# Side-chain changes in a minibinder against an RsmD-family RNA methyltransferase

The target was an RsmD-family RNA methyltransferase from Marinitoga, or possibly one domain of it.

Target sequence: MLSIESGSLRGKKVMTVNDKRTRYTPANVRRAIFNFVDVEDMKSLEIFGGSGIVTFEFLSSGATDATIIEASKKACSTILKNARNLGVKDKINLICSDFRNAIAKLTEKYDIIFMDPPFQMGLADEAMKKISENSNIYDEDTLIIVEHSKREEISEKYGELAVYKVYNYGDIKLTLFTMGGK

The site spanned a lysine-rich helical stretch of the target (K73 to D90), a strand (I92 to C96), and the helix and loop from N101 to Y110.

Starting binder, 66 residues: MRPNLIYDFEVEPDSSTEDMRIYLEYLKEKYEQYKKSGSLTPEELEEFERGIEKFEREIEEKERRQ

All structures and changes in binding were computed, and none was measured. Each variant was compared with its parent, the best design up to that point.

## 1. R2K

R2K yielded a binder predicted to grip the target about as firmly as the parent, and was not kept. In the binder's N-terminal loop, R2 had only grazed target T107, so little was lost when lysine made no lasting contact.

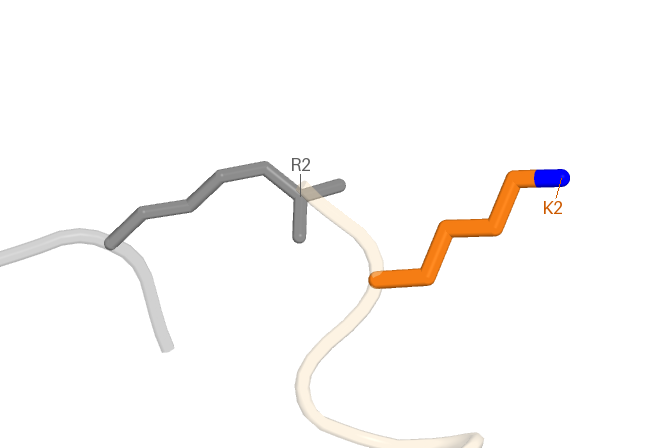
R2K, with the old side chain gray, the new one orange and no target residue (otherwise blue) close enough to draw. Throughout, dashed lines are the polar contacts of just the one model drawn; the discussion ignores those that don't recur across predictions.

## 2. D8Y

D8Y impaired predicted binding and was dropped. Binder loop residue D8 had formed a salt bridge with target K73 and a backbone hydrogen bond with C96. The bulky, uncharged tyrosine merely brushed these residues, and the pose shifted.

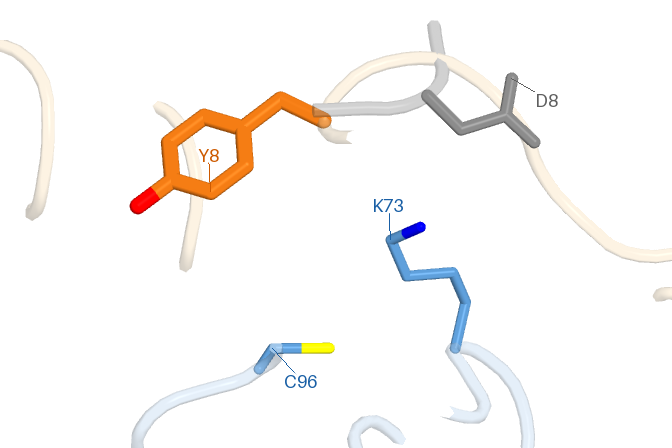
D8Y near target K73 and C96.

## 3. Y7V

Carrying Y7V, the binder formed a stronger predicted interaction and became the parent. This loop position lost its hydrogen bond to target N93, and binder D8 lost its links to K73 and C96. Meanwhile, binder N4 bonded to the target T107 backbone, and binder S15 and D19 settled against K73. Valine made no steady contact, so its benefit was probably indirect.

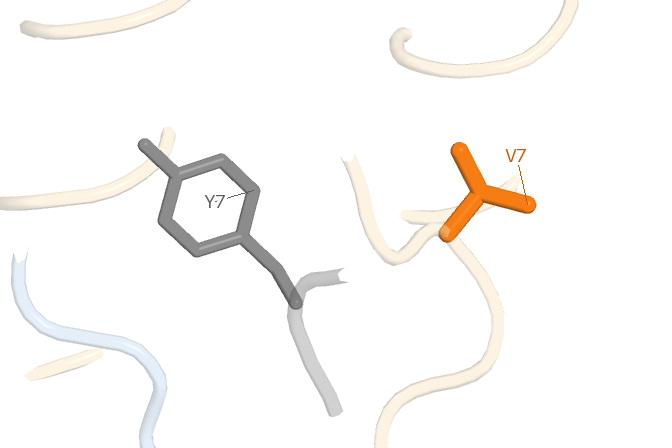
Y7V, with no target residue close enough to draw.

## 4. I6G+V7L

With I6G+V7L, the target was predicted to find the binder a looser partner, and the pair was discarded. Binder loop residue I6 had rested against target I95, A102 and K105, whereas glycine scarcely reached I95. Leucine, like valine, stayed off the target. Lost nonpolar packing was a plausible cause, although neither change was isolated.

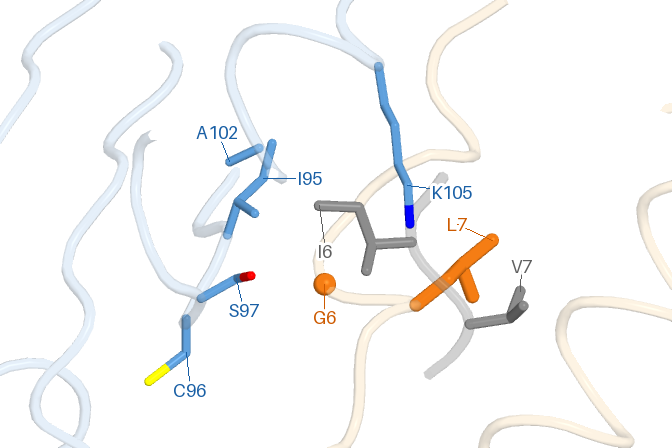
I6G+V7L near target I95, A102 and K105.

## 5. I6V+S15W

I6V+S15W came out far behind the parent in predicted binding and was dropped. The shorter valine retained only target I95, while tryptophan in the binder loop lay against K73 as serine had. Binder E10 and D19 lost their K73 contacts, possibly through crowding by the large ring.

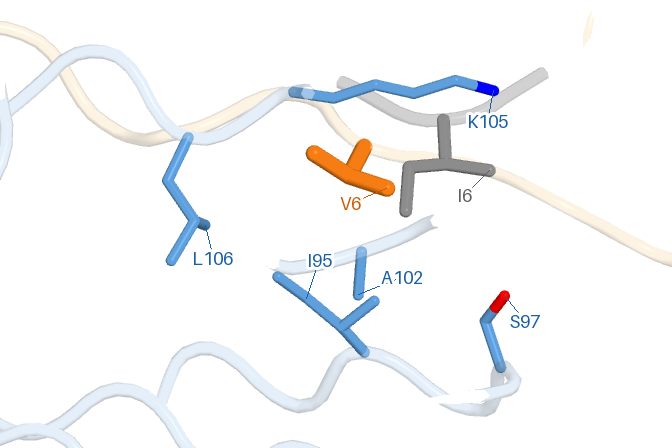
I6V near target I95, A102 and K105.

## 6. I22T

I22T left the predicted grip essentially unchanged, and the parent stood. On the binder's first helix, threonine leaned on target S77 just as isoleucine had, suggesting that this contact did not need a large hydrophobic group.

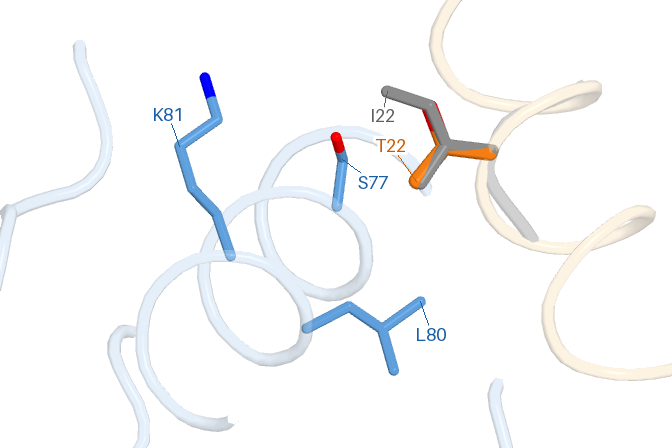
I22T near target S77, L80 and K81.

## 7. Y26I+Y34L

Swapped into the binder's first helix, Y26I+Y34L weakened predicted binding and was not retained. Y26 had covered target L80 and L94 and hydrogen-bonded to the L94 backbone. Isoleucine contacted target C76, L80 and C96 but had no hydroxyl for that bond. Leucine lost Y34's faint touch on target N93, and the pose shifted.

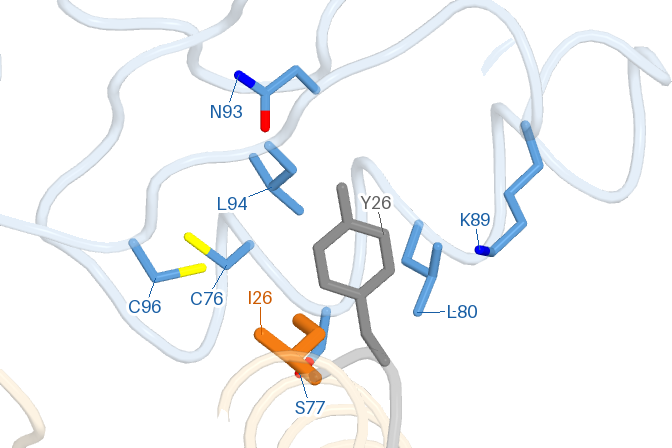
Y26I near target C76, L80, L94 and C96.

## 8. K30T+F55Q

Carrying K30T+F55Q, the binder formed a far weaker predicted interaction, so the parent remained. K30, on its first helix, had skimmed target I92 and N93, and F55, on its second, had rested on K73. Neither replacement held a contact, and binder N4 lost its hold on target L106 and T107. The individual contributions were unresolved.

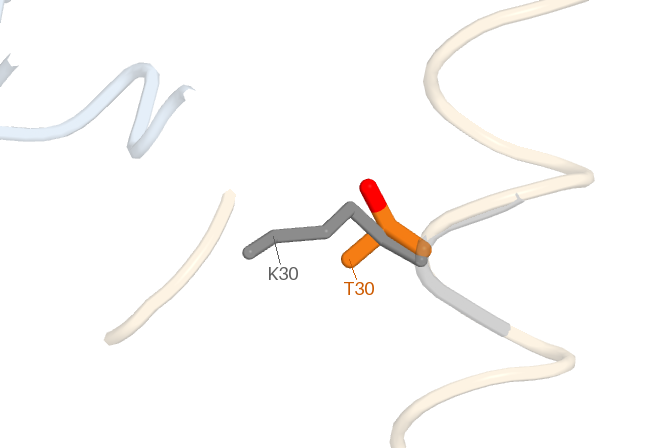
K30T, with no target residue close enough to draw.

## 9. N4D+E12D

N4D+E12D made the binder a tighter predicted partner, and both loop changes were carried forward. D4 preserved asparagine's contacts with target L106, T107, E108 and Y110, adding hydrogen bonds through its own backbone to N93 and to the E108 backbone. A carboxylate may suit the hydroxyl and backbone amide donors here. D12 maintained the salt bridge to target K73, and binder M20 joined that lysine. Neither change was tested alone.

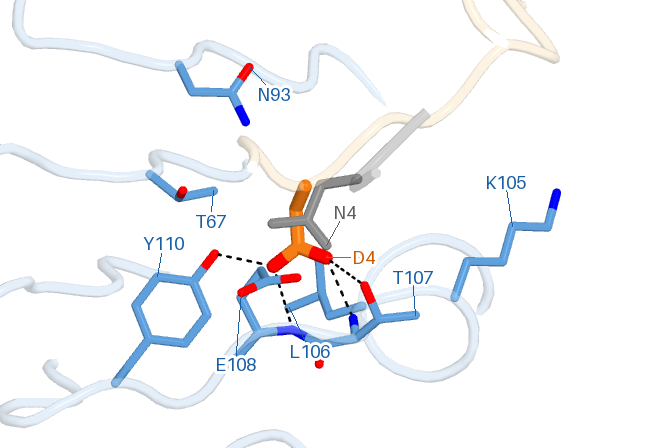
N4D near target N93, L106, T107, E108 and Y110.

## 10. I6P+M20Q

I6P+M20Q fell far behind the parent in predicted binding and was discarded. Proline in the binder loop abandoned target I95, A102 and K105, while glutamine on the first helix left K73. The binder adopted a different pose, perhaps reflecting lost nonpolar contact or proline's constrained backbone.

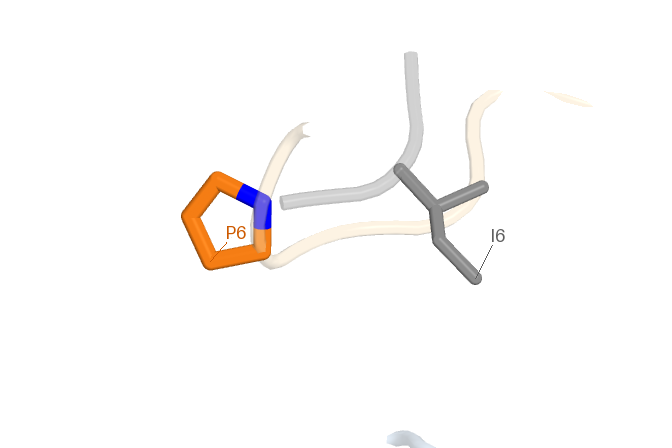
I6P, with no target residue close enough to draw.

## 11. I22E+Y34W

I22E+Y34W yielded a binder predicted to grip more firmly, and it became the parent. Where isoleucine had simply rested on target S77, E22 also hydrogen-bonded to it, lay against K81 and formed a salt bridge with R84, matching this basic surface. Farther along the first helix, the larger W34 ring settled on target N93, which tyrosine had only grazed. Binder K30 gained bonds to the target K89 and D90 backbone. Either change, or both, could have produced the gain.

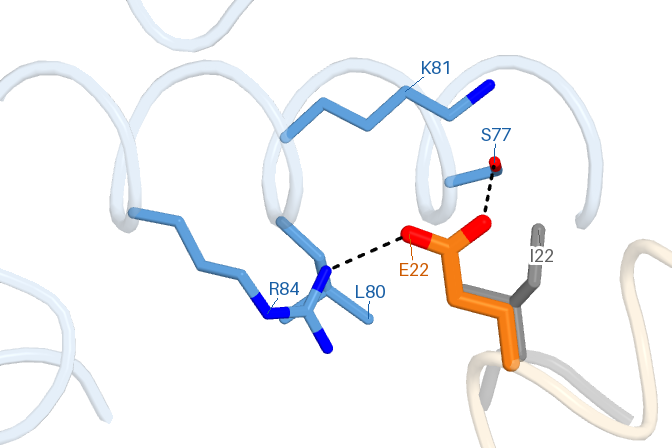
I22E near target S77, L80, K81 and R84.

## 12. S15Q+Y26V

S15Q+Y26V severely impaired predicted binding and was dropped. Binder S15 had contacted target K73, while Y26 had lain across L80, K89 and L94 and bonded to the I92 and L94 backbone. Valine lacks that reach and hydroxyl, but the variant's pose was too uncertain to assign new contacts.

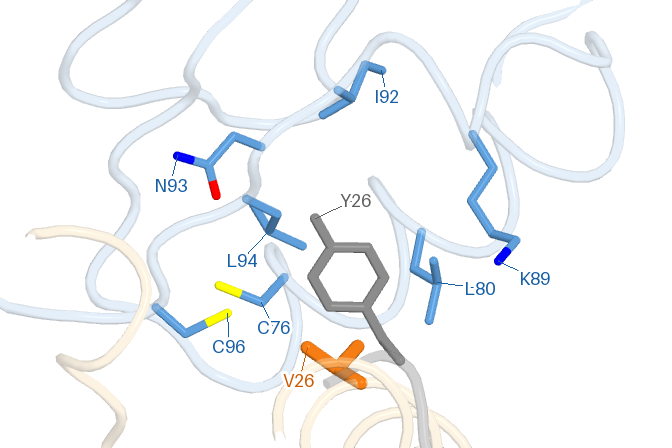
Y26V near target L80, K89, I92 and L94.

## 13. E29R+Q33Y

Carrying E29R+Q33Y, the binder formed a much weaker predicted interaction and was set aside. On its first helix, E29 had paired with target K89, and Q33 had bonded to the D90 backbone. Arginine might have been repelled by K89, although no reliable pose emerged to support this.

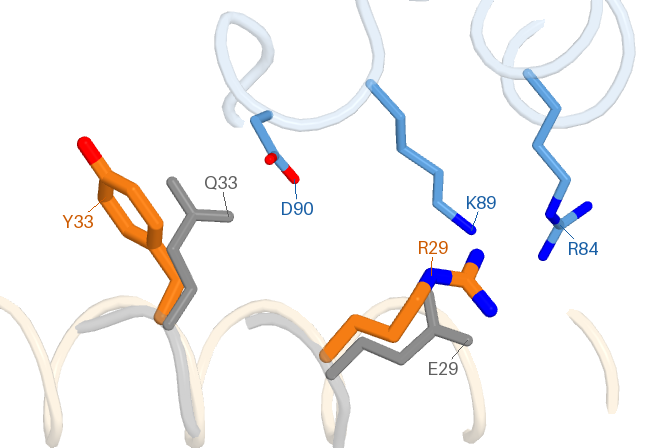
E29R+Q33Y laid onto the parent's pose, near target R84, K89 and D90.

## 14. D4R+F55Q

D4R+F55Q made the binder a far looser predicted partner and was not kept. The long, positive arginine lost D4's hydrogen-bond network around target T107, only brushing I95, K105 and T107. Binder F55 had by then been marginal at target K73, and glutamine made no steady contact. This pointed toward position 4, although F55Q had also appeared in an earlier steep decline.

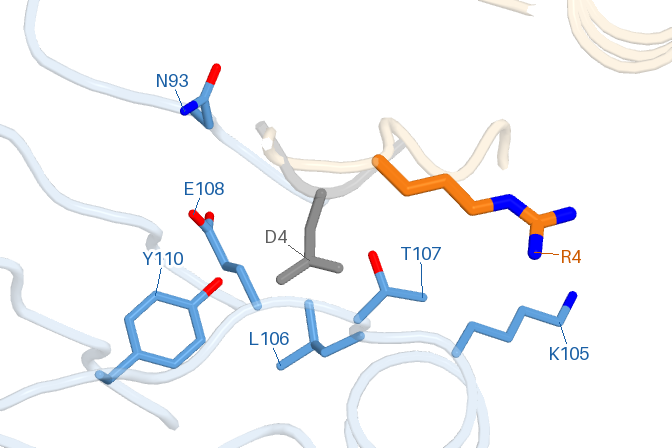
D4R near target K105, T107, E108 and Y110.

## 15. I6V+G51A

I6V+G51A came out roughly level in predicted binding, and the parent stood. Valine kept target I95 and K105 but lost A102, while position 51, on the binder's second helix, remained off the interface. This tolerance suggested that S15W had driven the loss in variant 5, although the parents differed.

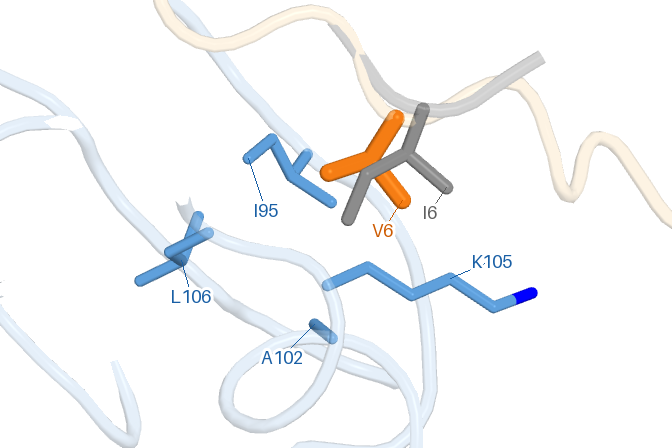
I6V near target I95, A102 and K105.

## 16. D8N+E10K

D8N+E10K yielded a weaker predicted grip and was dropped. Neutral asparagine lost the salt bridge that binder D8 now made with target K105, while K10 kept the backbone hydrogen bond to K73. Both changes made the binder loop less acidic, which probably suited these lysines poorly.

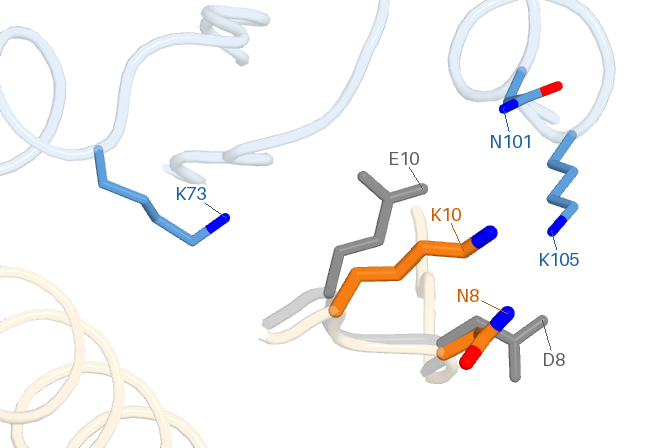
D8N+E10K near target K73, N101 and K105.

## 17. R2K+W34Y

Swapped into the parent, R2K+W34Y reduced predicted binding and was discarded. Binder R2 now had a salt bridge with target E108 and a backbone bond to K43, but lysine hardly reached either. Tyrosine only skimmed target N93, and binder K30 and Q33 lost backbone partners at target K89 and D90.

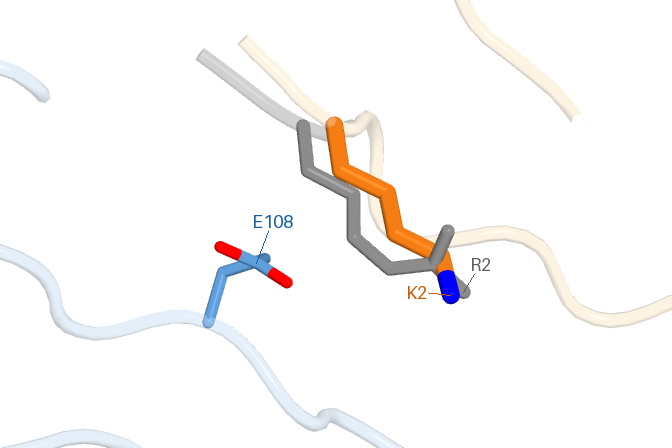
R2K near target E108.

## 18. E22Q+W34Y

Carrying E22Q+W34Y, the binder formed a weaker predicted interaction, and the parent was retained. Uncharged glutamine lost the salt bridge to target R84 and the hydrogen bond to S77. Tyrosine again only brushed N93, and the same binder K30 and Q33 bonds disappeared, suggesting that tryptophan helped seat this part of the helix.

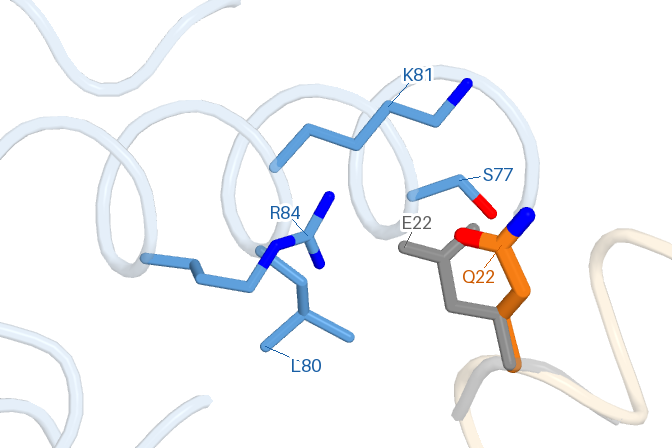
E22Q near target S77, L80, K81 and R84.

## Final design and preferences of the target

The best design was variant 11, which carried N4D+Y7V+E12D+I22E+Y34W. It was predicted to bind far better than the starting binder, with a confidently modelled interface.

Final sequence: MRPDLIVDFEVDPDSSTEDMREYLEYLKEKYEQWKKSGSLTPEELEEFERGIEKFEREIEEKERRQ

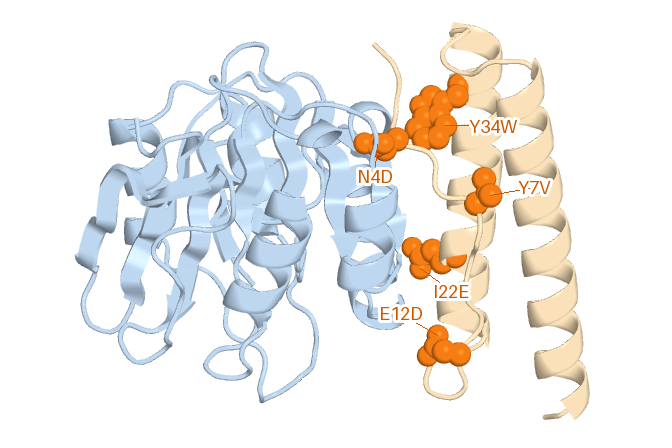
The final complex, with the target pale blue, the binder pale orange and side chains that differ from the start as orange spheres.

In the binder loop, the predictions favored aspartate at 4 for the target's T107 region, isoleucine or valine at 6 against I95, and valine over tyrosine at 7. Acidic residues at 8 and 12 matched target K105 and K73, and arginine at 2 reached E108.

On the binder's first helix, they favored glutamates at 22 and 29 opposite target R84 and K89, and tryptophan at 34 on N93. Y26 combined packing on target L80 and L94 with hydrogen bonds to exposed backbone, which binder Y23, K30 and Q33 also engaged.

Although most evidence came from paired changes, the predictions argued against removing or reversing these acidic charges, placing glycine or proline at 6, enlarging S15, replacing F55 with glutamine, or shrinking the aromatic side chains at 26 and 34.